Biochemist: This site mixes exposed hydrophobic side chains with acidic groups and an arginine, so a binder has to cover the greasy surface while accommodating the charges beside it. The target is a transposon-transfer assisting protein from Clostridia, and the binder is a nanobody.

Target sequence: MGFTMEETGFMAVFDISGRSRLLSGIRESLPDLREPEMKELANSVLHRLEAMTDQELAALDLAPGYDF

Starting nanobody: QVQLVESGGGLVRPGGSLRLSCAASGSIGRILAMGWYRQAPGKQRELVARITMVSSIKYADSVKGRFTISRDNAKNAVYLQMNSLKPEDTAVYYCNADLYQGRTYEYWGQGTQVTVSS

Here is the predicted structure of the unmutated complex.
């Protein structure tokens, strides 16, 4: 049930303190992503987050991922 | 509070090379993507090259094989290496960034002139 390095990097852009905040941040950003690859990555992350519980997410170590 | 600082433009002969630089400074948050657009007189602004935080890259068809975009994570910067320049590449080149600061915001540089002429 792990995320890829690209997925954890993308998630680290947003507020990762809770599942609801993370979902909201990604959903709100989705229309602003211009690249198909970034939209696909965002949708992949959304799909996986929607399929897990808050407790499941909290058990994962998501930091550090952002690197630009 | 955010500034995109461009450099590297100028006048060059056909077949020559230039390297553009753009650095994001200030309260930039997280960078989702950065790149370059250009606008020639009387034409619409067009994408030239763009690189994302996951290093996916897009080029305009007219520059593929001649231009290379790269990034420097430590400097929050992108570079555009422009080789085999043609008169048709003459334009103002604008740095662009999509930044996440609790929301996604788009930022533009002031532009740098590139002129390719005999």
């Amino acid at each position: 049930m792990g995320f890829t390095m690209e997925e954890t990097g993308f998630m680290a852009v947003f507020d990762i303190s809770g599942r609801s905040r993370l979902l909201s941040g990604i959903r709100e950003s989705l229309p602003d992503l211009r690249e198909p690859e970034m939209k696909e990555l965002a949708n992949s992350v959304l799909h996986r987050l929607e399929a897990m519980t808050d407790q499941e997410l909290a058990a994962l170590d998501l930091a550090p991922g952002y690197d630009f | 509070q955010v500034q995109l600082v461009e450099s590297g433009g100028g006048l060059v002969r056909p077949g020559g090379s230039l390297r553009l630089s753009c650095a994001a400074s200030g309260s930039i948050g997280r960078i989702l993507a950065m790149g370059w657009y250009r606008q020639a007189p009387g034409k619409q602004r067009e994408l030239v090259a763009r690189i994302t935080m996951v290093s996916s890259i897009k080029y305009a068809d007219s520059v593929k094989g001649r231009f290379t975009i790269s990034r420097d994570n430590a400097k929050n910067a992108v570079y555009l290496q422009m080789n085999s320049l043609k008169p048709e590449d003459t334009a103002v080149y604008y740095c662009n960034a999509d930044l996440y600061q609790g929301r996604t915001y788009e930022y533009w540089g002031q532009g740098t002139q590139v002129t390719v002429s005999s």

How do they meet?

Structural biologist: All structures and binding outcomes here are computed predictions, not measurements. With residues numbered sequentially along each chain, not by an antibody scheme, CDR1 lies against target V13, Y66 and F68. CDR2 covers the area around target M38, and CDR3 reaches target F14, D32 and R34.

Biochemist: The first round is I31->M + Y100->M, in CDR1 and CDR3. What happens?

Structural biologist: It ranks worse than the start, which we keep. Binder I31 rests on target F68 and makes a backbone hydrogen bond to target Y66, while binder Y100 covers target V13 and F14. The variant cannot be placed reliably, so its contacts are unknown, and neither edit can be blamed alone.

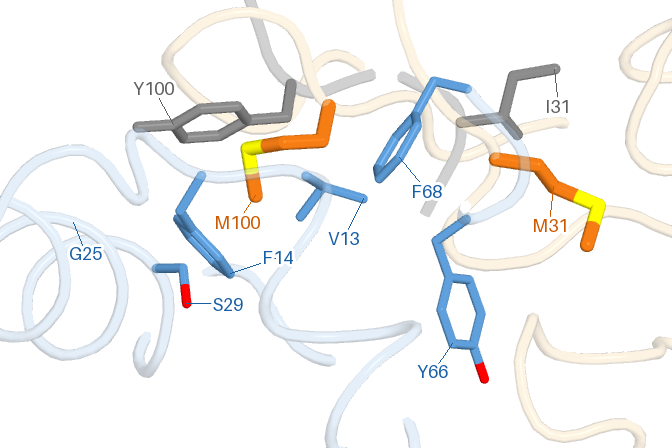
The I31->M + Y100->M edits near target V13, F14, Y66 and F68, with old side chains gray, new ones orange and target residues blue. Only one of the repeated predictions is pictured each time, with dashes for its possible hydrogen bonds; the text follows the consensus of the predictions, so the two can differ.

Biochemist: What about T104->I in CDR3?

Structural biologist: It is predicted to bind more tightly and becomes the best design so far. Threonine touches only target D32, whereas isoleucine also reaches target S29 and L33. The larger hydrocarbon probably covers this helix end more fully.

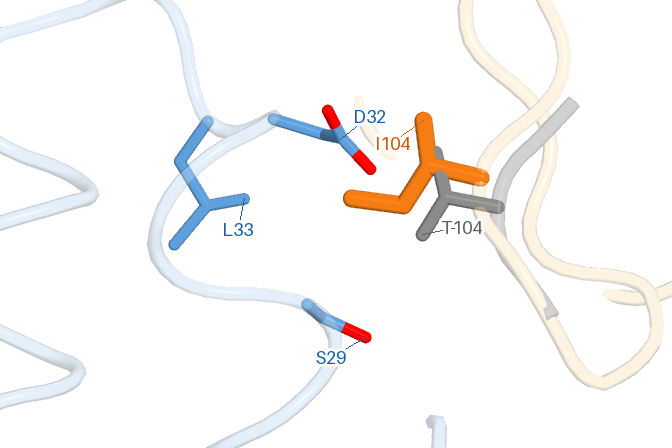
T104->I beside target S29, D32 and L33.

Biochemist: Building on that, how does V54->T in CDR2 fare?

Structural biologist: It ranks lower, so valine stays. Both side chains touch target E6, and contacts gained elsewhere do not explain the drop. Threonine swaps a methyl for a hydroxyl, which may be costly to shield from water here.

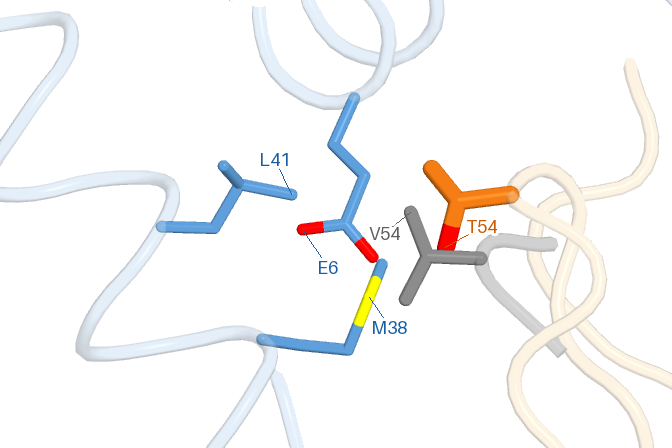
V54->T with target E6, M38 and L41.

Biochemist: And R30->W + M53->Y, across CDR1 and CDR2?

Structural biologist: The pair ranks far worse and is dropped. Binder R30 normally lies against target V13 and Y66, and binder M53 sits among target F10, V13, M38, Y66 and F68. No dependable arrangement emerges for the variant. The rings may crowd the interface, but their effects cannot be separated.

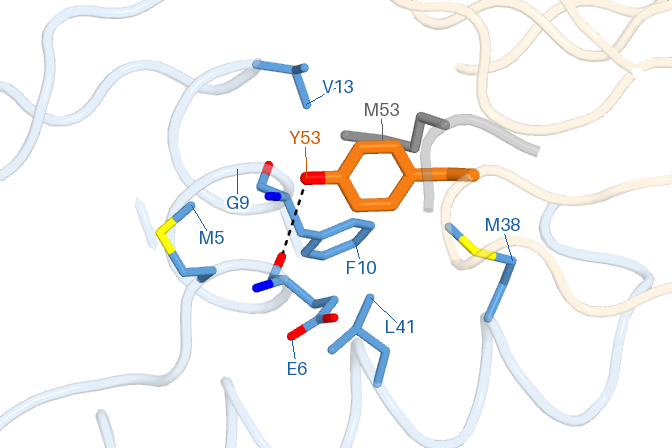
M53->Y near target F10, V13 and M38.

Biochemist: What does R30->I do alone?

Structural biologist: It is predicted to weaken binding, so arginine remains. Isoleucine keeps target V13 but loses target Y66, and the backbone hydrogen bond from binder I31 to that tyrosine goes too. A long, flexible side chain may help seat CDR1.

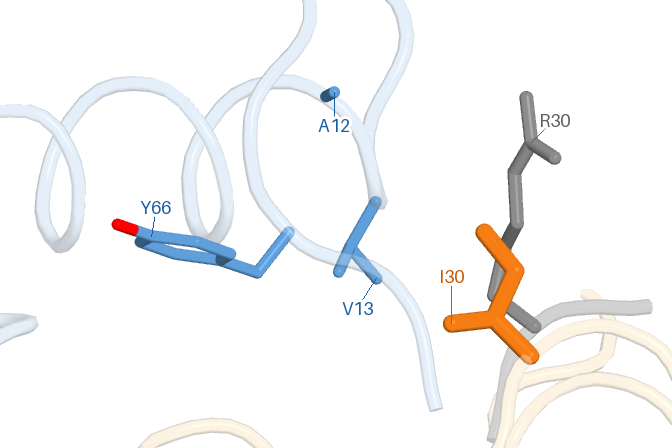
R30->I alongside target A12, V13 and Y66.

Biochemist: Staying in CDR1, what about M34->W?

Structural biologist: The modelled interaction gets much weaker, and the edit is discarded. Methionine touches target F68, but tryptophan finds no consistent partner. The nanobody shifts, with binder R30 losing target Y66 and binder I31 losing target Y66 and F68. The indole is probably too bulky for the original fit.

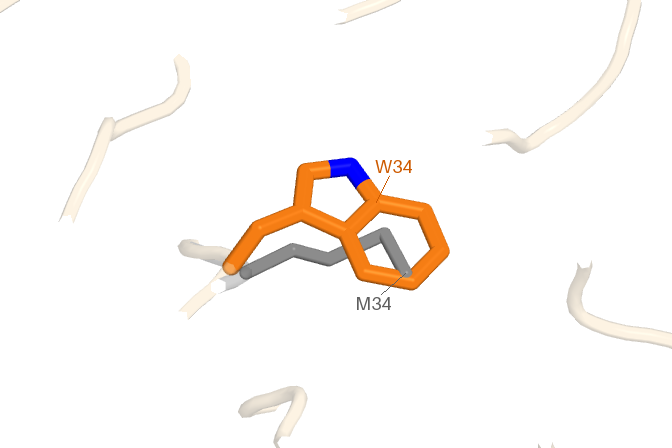
M34->W, with the old binder laid onto the new pose.

Biochemist: How does the round with R30->K + V54->I turn out?

Structural biologist: It ranks higher, and both edits join I104 in the best design so far. Lysine keeps target V13, though not target Y66 in this model. Binder I54 retains valine's contact with target E6 and adds target M38 and L41. That hydrophobic packing is a plausible cause, but neither edit is tested alone.

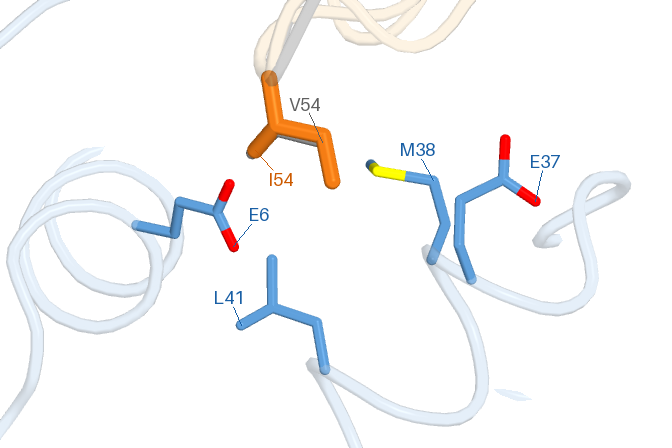
V54->I among target E6, E37, M38 and L41.

Biochemist: What follows from E106->W in CDR3?

Structural biologist: It ranks about the same, so glutamate stays. A salt bridge to target R34 gives way to packing against target D32 and R34, and binder N96 gains a hydrogen bond to that arginine. The gains and losses seem to cancel.

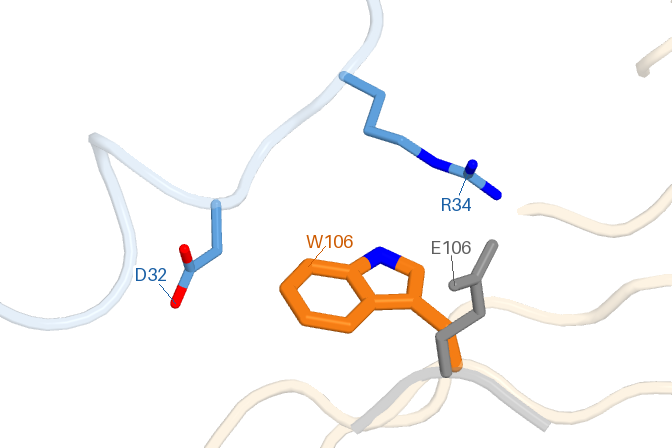
E106->W next to target D32 and R34.

Biochemist: And I54->F + D98->K, in CDR2 and CDR3?

Structural biologist: That ranks far lower and is set aside. Beforehand, binder I54 touches target E6, M38 and L41, and binder D98 forms a salt bridge with target R34. The variant's placement is too uncertain to read. Lysine could repel the arginine, phenylalanine could be too large, or both.

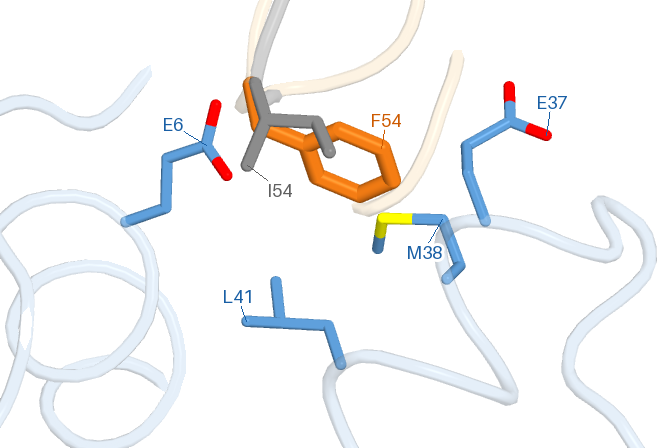
I54->F near target E6, M38 and L41, with the variant laid onto the earlier design's pose.

Biochemist: In the same loops, what about R50->Y + Y100->L?

Structural biologist: It is predicted to bind much more weakly, so neither edit is kept. Binder R50 pairs with target E35, despite sitting near the positive target R34. Tyrosine replaces that salt bridge with packing against target E35 and E37 and a hydrogen bond to the latter. Binder L100 still touches target V13 and F14. Losing either the charge pair or the ring at position 100 could matter.

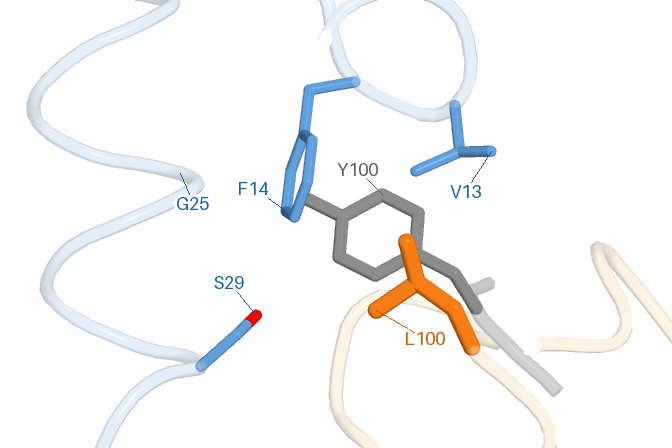
Y100->L with target V13 and F14.

Biochemist: What happens with A33->H in CDR1?

Structural biologist: It ranks far worse, and alanine stays. Alanine only grazes target E35 and F68. Histidine presses against target E35, while binder T52 loses that residue and binder D98 stops packing against target R34. Extra bulk here appears to disturb the neighbours.

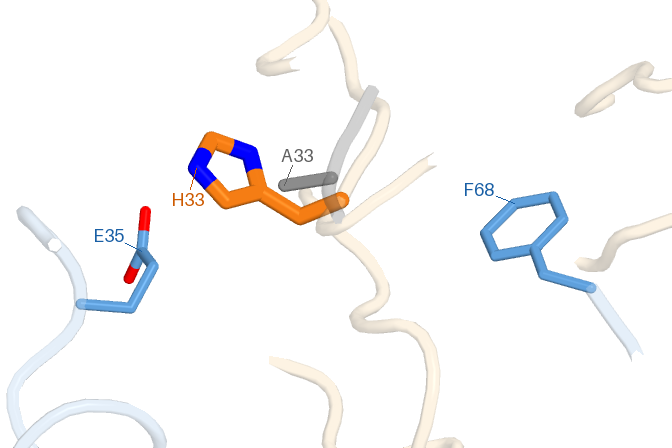
A33->H beside target E35 and F68.

Biochemist: How about M53->V in CDR2?

Structural biologist: The modelled interaction gets stronger, making this the best design so far. In the preceding model, methionine touches target F10, V13 and M38; valine meets target V13, Y66 and F68. Binder L32 also gains target L33, and the binder's framework R71 hydrogen-bonds to the backbone of target D67. A compact side chain may let the target's tail settle closer.

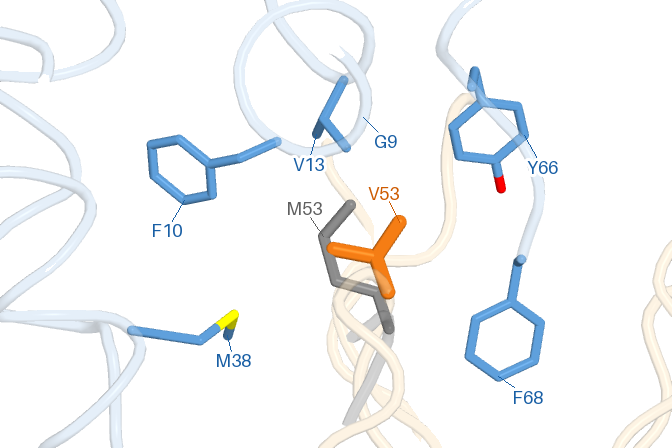
M53->V amid target F10, V13, M38, Y66 and F68.

Biochemist: On either side of that valine, what does T52->I + I54->N do?

Structural biologist: It ranks far lower and is not carried forward. Binder position 52 keeps target E35 and M38. Asparagine keeps target L41 but trades target M38 for E6, and binder S56 loses its hydrogen bond to target E37. An amide may suit this hydrophobic patch poorly, though this round cannot apportion the loss.

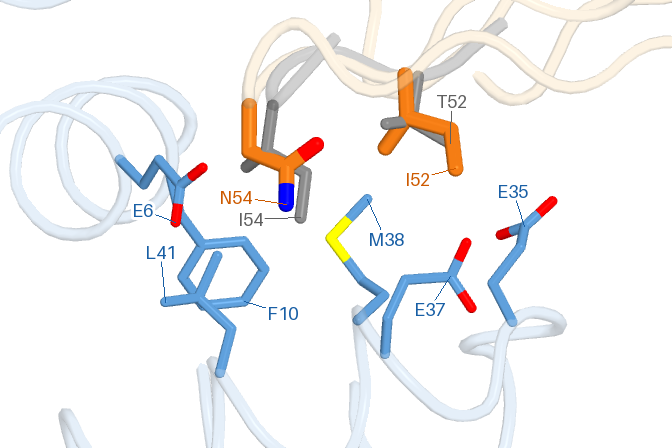
T52->I + I54->N with target E6, E35, E37, M38 and L41.

Biochemist: What about V53->L?

Structural biologist: It is predicted to bind more weakly, so valine stays. Leucine keeps target F68 and gains F10, but gives up target V13 and Y66. Binder K30 and I31 also lose their hydrogen bonds to target A12 and Y66, respectively, suggesting that the added volume unsettles CDR1.

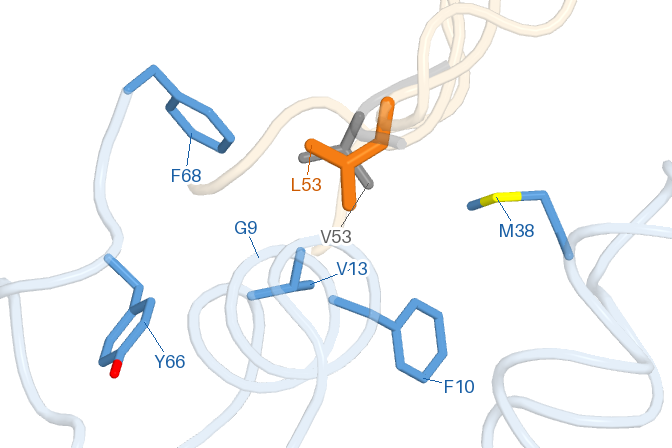
V53->L near target F10, V13, Y66 and F68.

Biochemist: And T52->I by itself?

Structural biologist: It ranks worse and is dropped. Isoleucine touches target E35 and M38 as threonine does, but binder L32 loses target L33 and binder S56 no longer packs against target E37. New contacts elsewhere apparently do not compensate. The drop is smaller than with I54->N included, suggesting that asparagine adds its own cost.

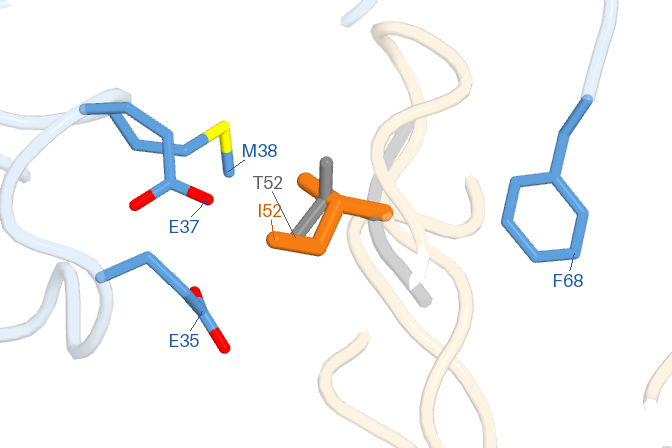
T52->I alongside target E35, E37 and M38.

Biochemist: How does T52->S compare with the best design so far?

Structural biologist: Predicted binding is essentially unchanged, and threonine is retained. Serine keeps the contacts with target E35 and M38. Since isoleucine does too, small size or a hydroxyl probably matters more here than added hydrocarbon.

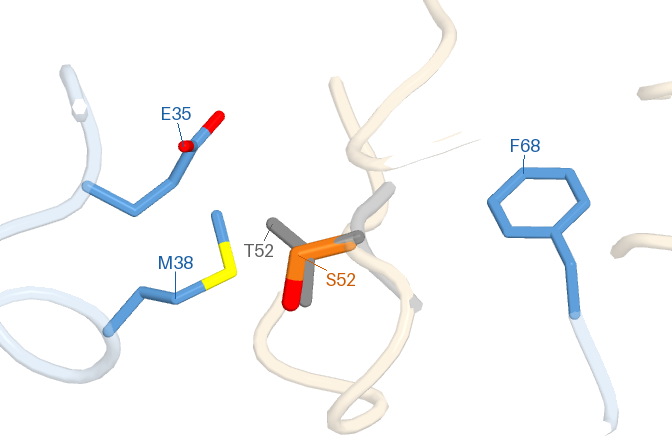
T52->S beside target E35, M38 and F68.

Biochemist: What does V53->F give?

Structural biologist: It is predicted to weaken binding greatly, so valine remains. The ring touches target G9, F10, M38 and F68, abandoning target V13 and Y66. The same CDR1 hydrogen bonds disappear as with leucine, again pointing to limited room.

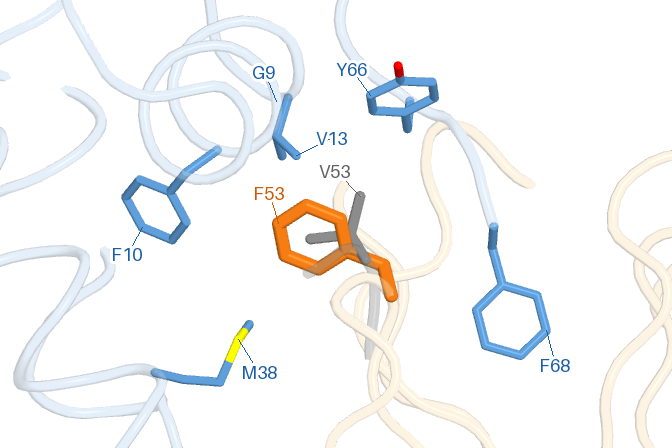
V53->F among target G9, F10, V13, M38, Y66 and F68.

Biochemist: And Y100->N in CDR3?

Structural biologist: It ranks far worse, and tyrosine stays. Asparagine hydrogen-bonds to the backbone of target V13 but loses the packing against target V13 and F14. Binder K30 and R71 also lose hydrogen bonds. The new polar contact seems a poor substitute for a broad ring over hydrophobic surface.

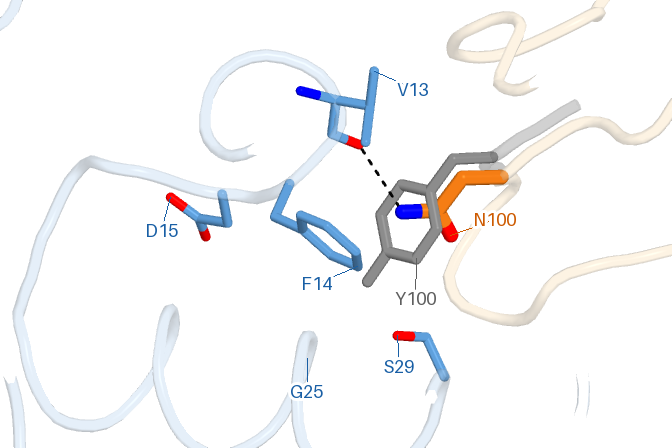
Y100->N near target V13, F14 and D15.

Biochemist: Which design ranks highest overall?

Structural biologist: The one carrying R30->K + M53->V + V54->I + T104->I. It ranks far better than the start, and its interface is predicted with confidence.

Its sequence is: QVQLVESGGGLVRPGGSLRLSCAASGSIGKILAMGWYRQAPGKQRELVARITVISSIKYADSVKGRFTISRDNAKNAVYLQMNSLKPEDTAVYYCNADLYQGRIYEYWGQGTQVTVSS

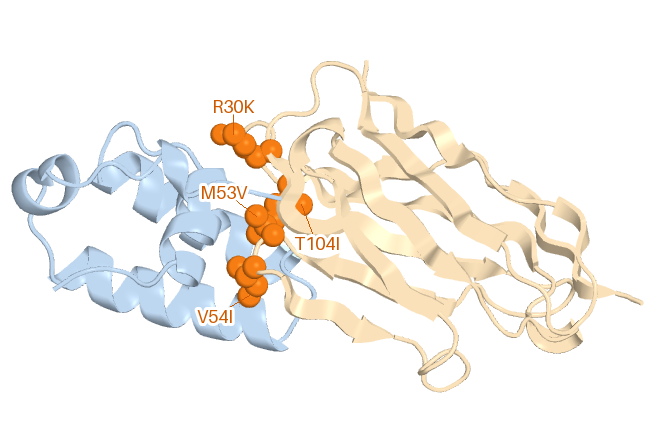
The whole final complex, with the target pale blue, the binder pale orange and side chains that differ from the start as orange spheres.

Biochemist: So what does this target want from a binder?

Structural biologist: The predictions favor hydrophobic side chains sized to their sites. On the binder, that means compact valine at 53 against target V13, Y66 and F68, isoleucine at 104 by target S29 and D32, and tyrosine at 100 over target V13 and F14. An aliphatic residue seems to suit 54, near target M38 and L41, and a long, positive one suits 30, although I54 and K30 rank higher only as a tested pair.

Around these, the favored design holds the target's tail, Y66 to F68, through binder I31, M34, R71 and N73, and keeps a small hydroxyl-bearing residue at 52. Binder R50 pairs with target E35, and binder D98 and E106 with target R34, though tryptophan does about as well at 106.

The predictions argue against bulk at binder positions 33, 34 and 53, isoleucine at 30 or 52, and small polar replacements at 54 or 100. Removing the charge at 50 or reversing it at 98 also looks risky, though that evidence comes only from combined edits.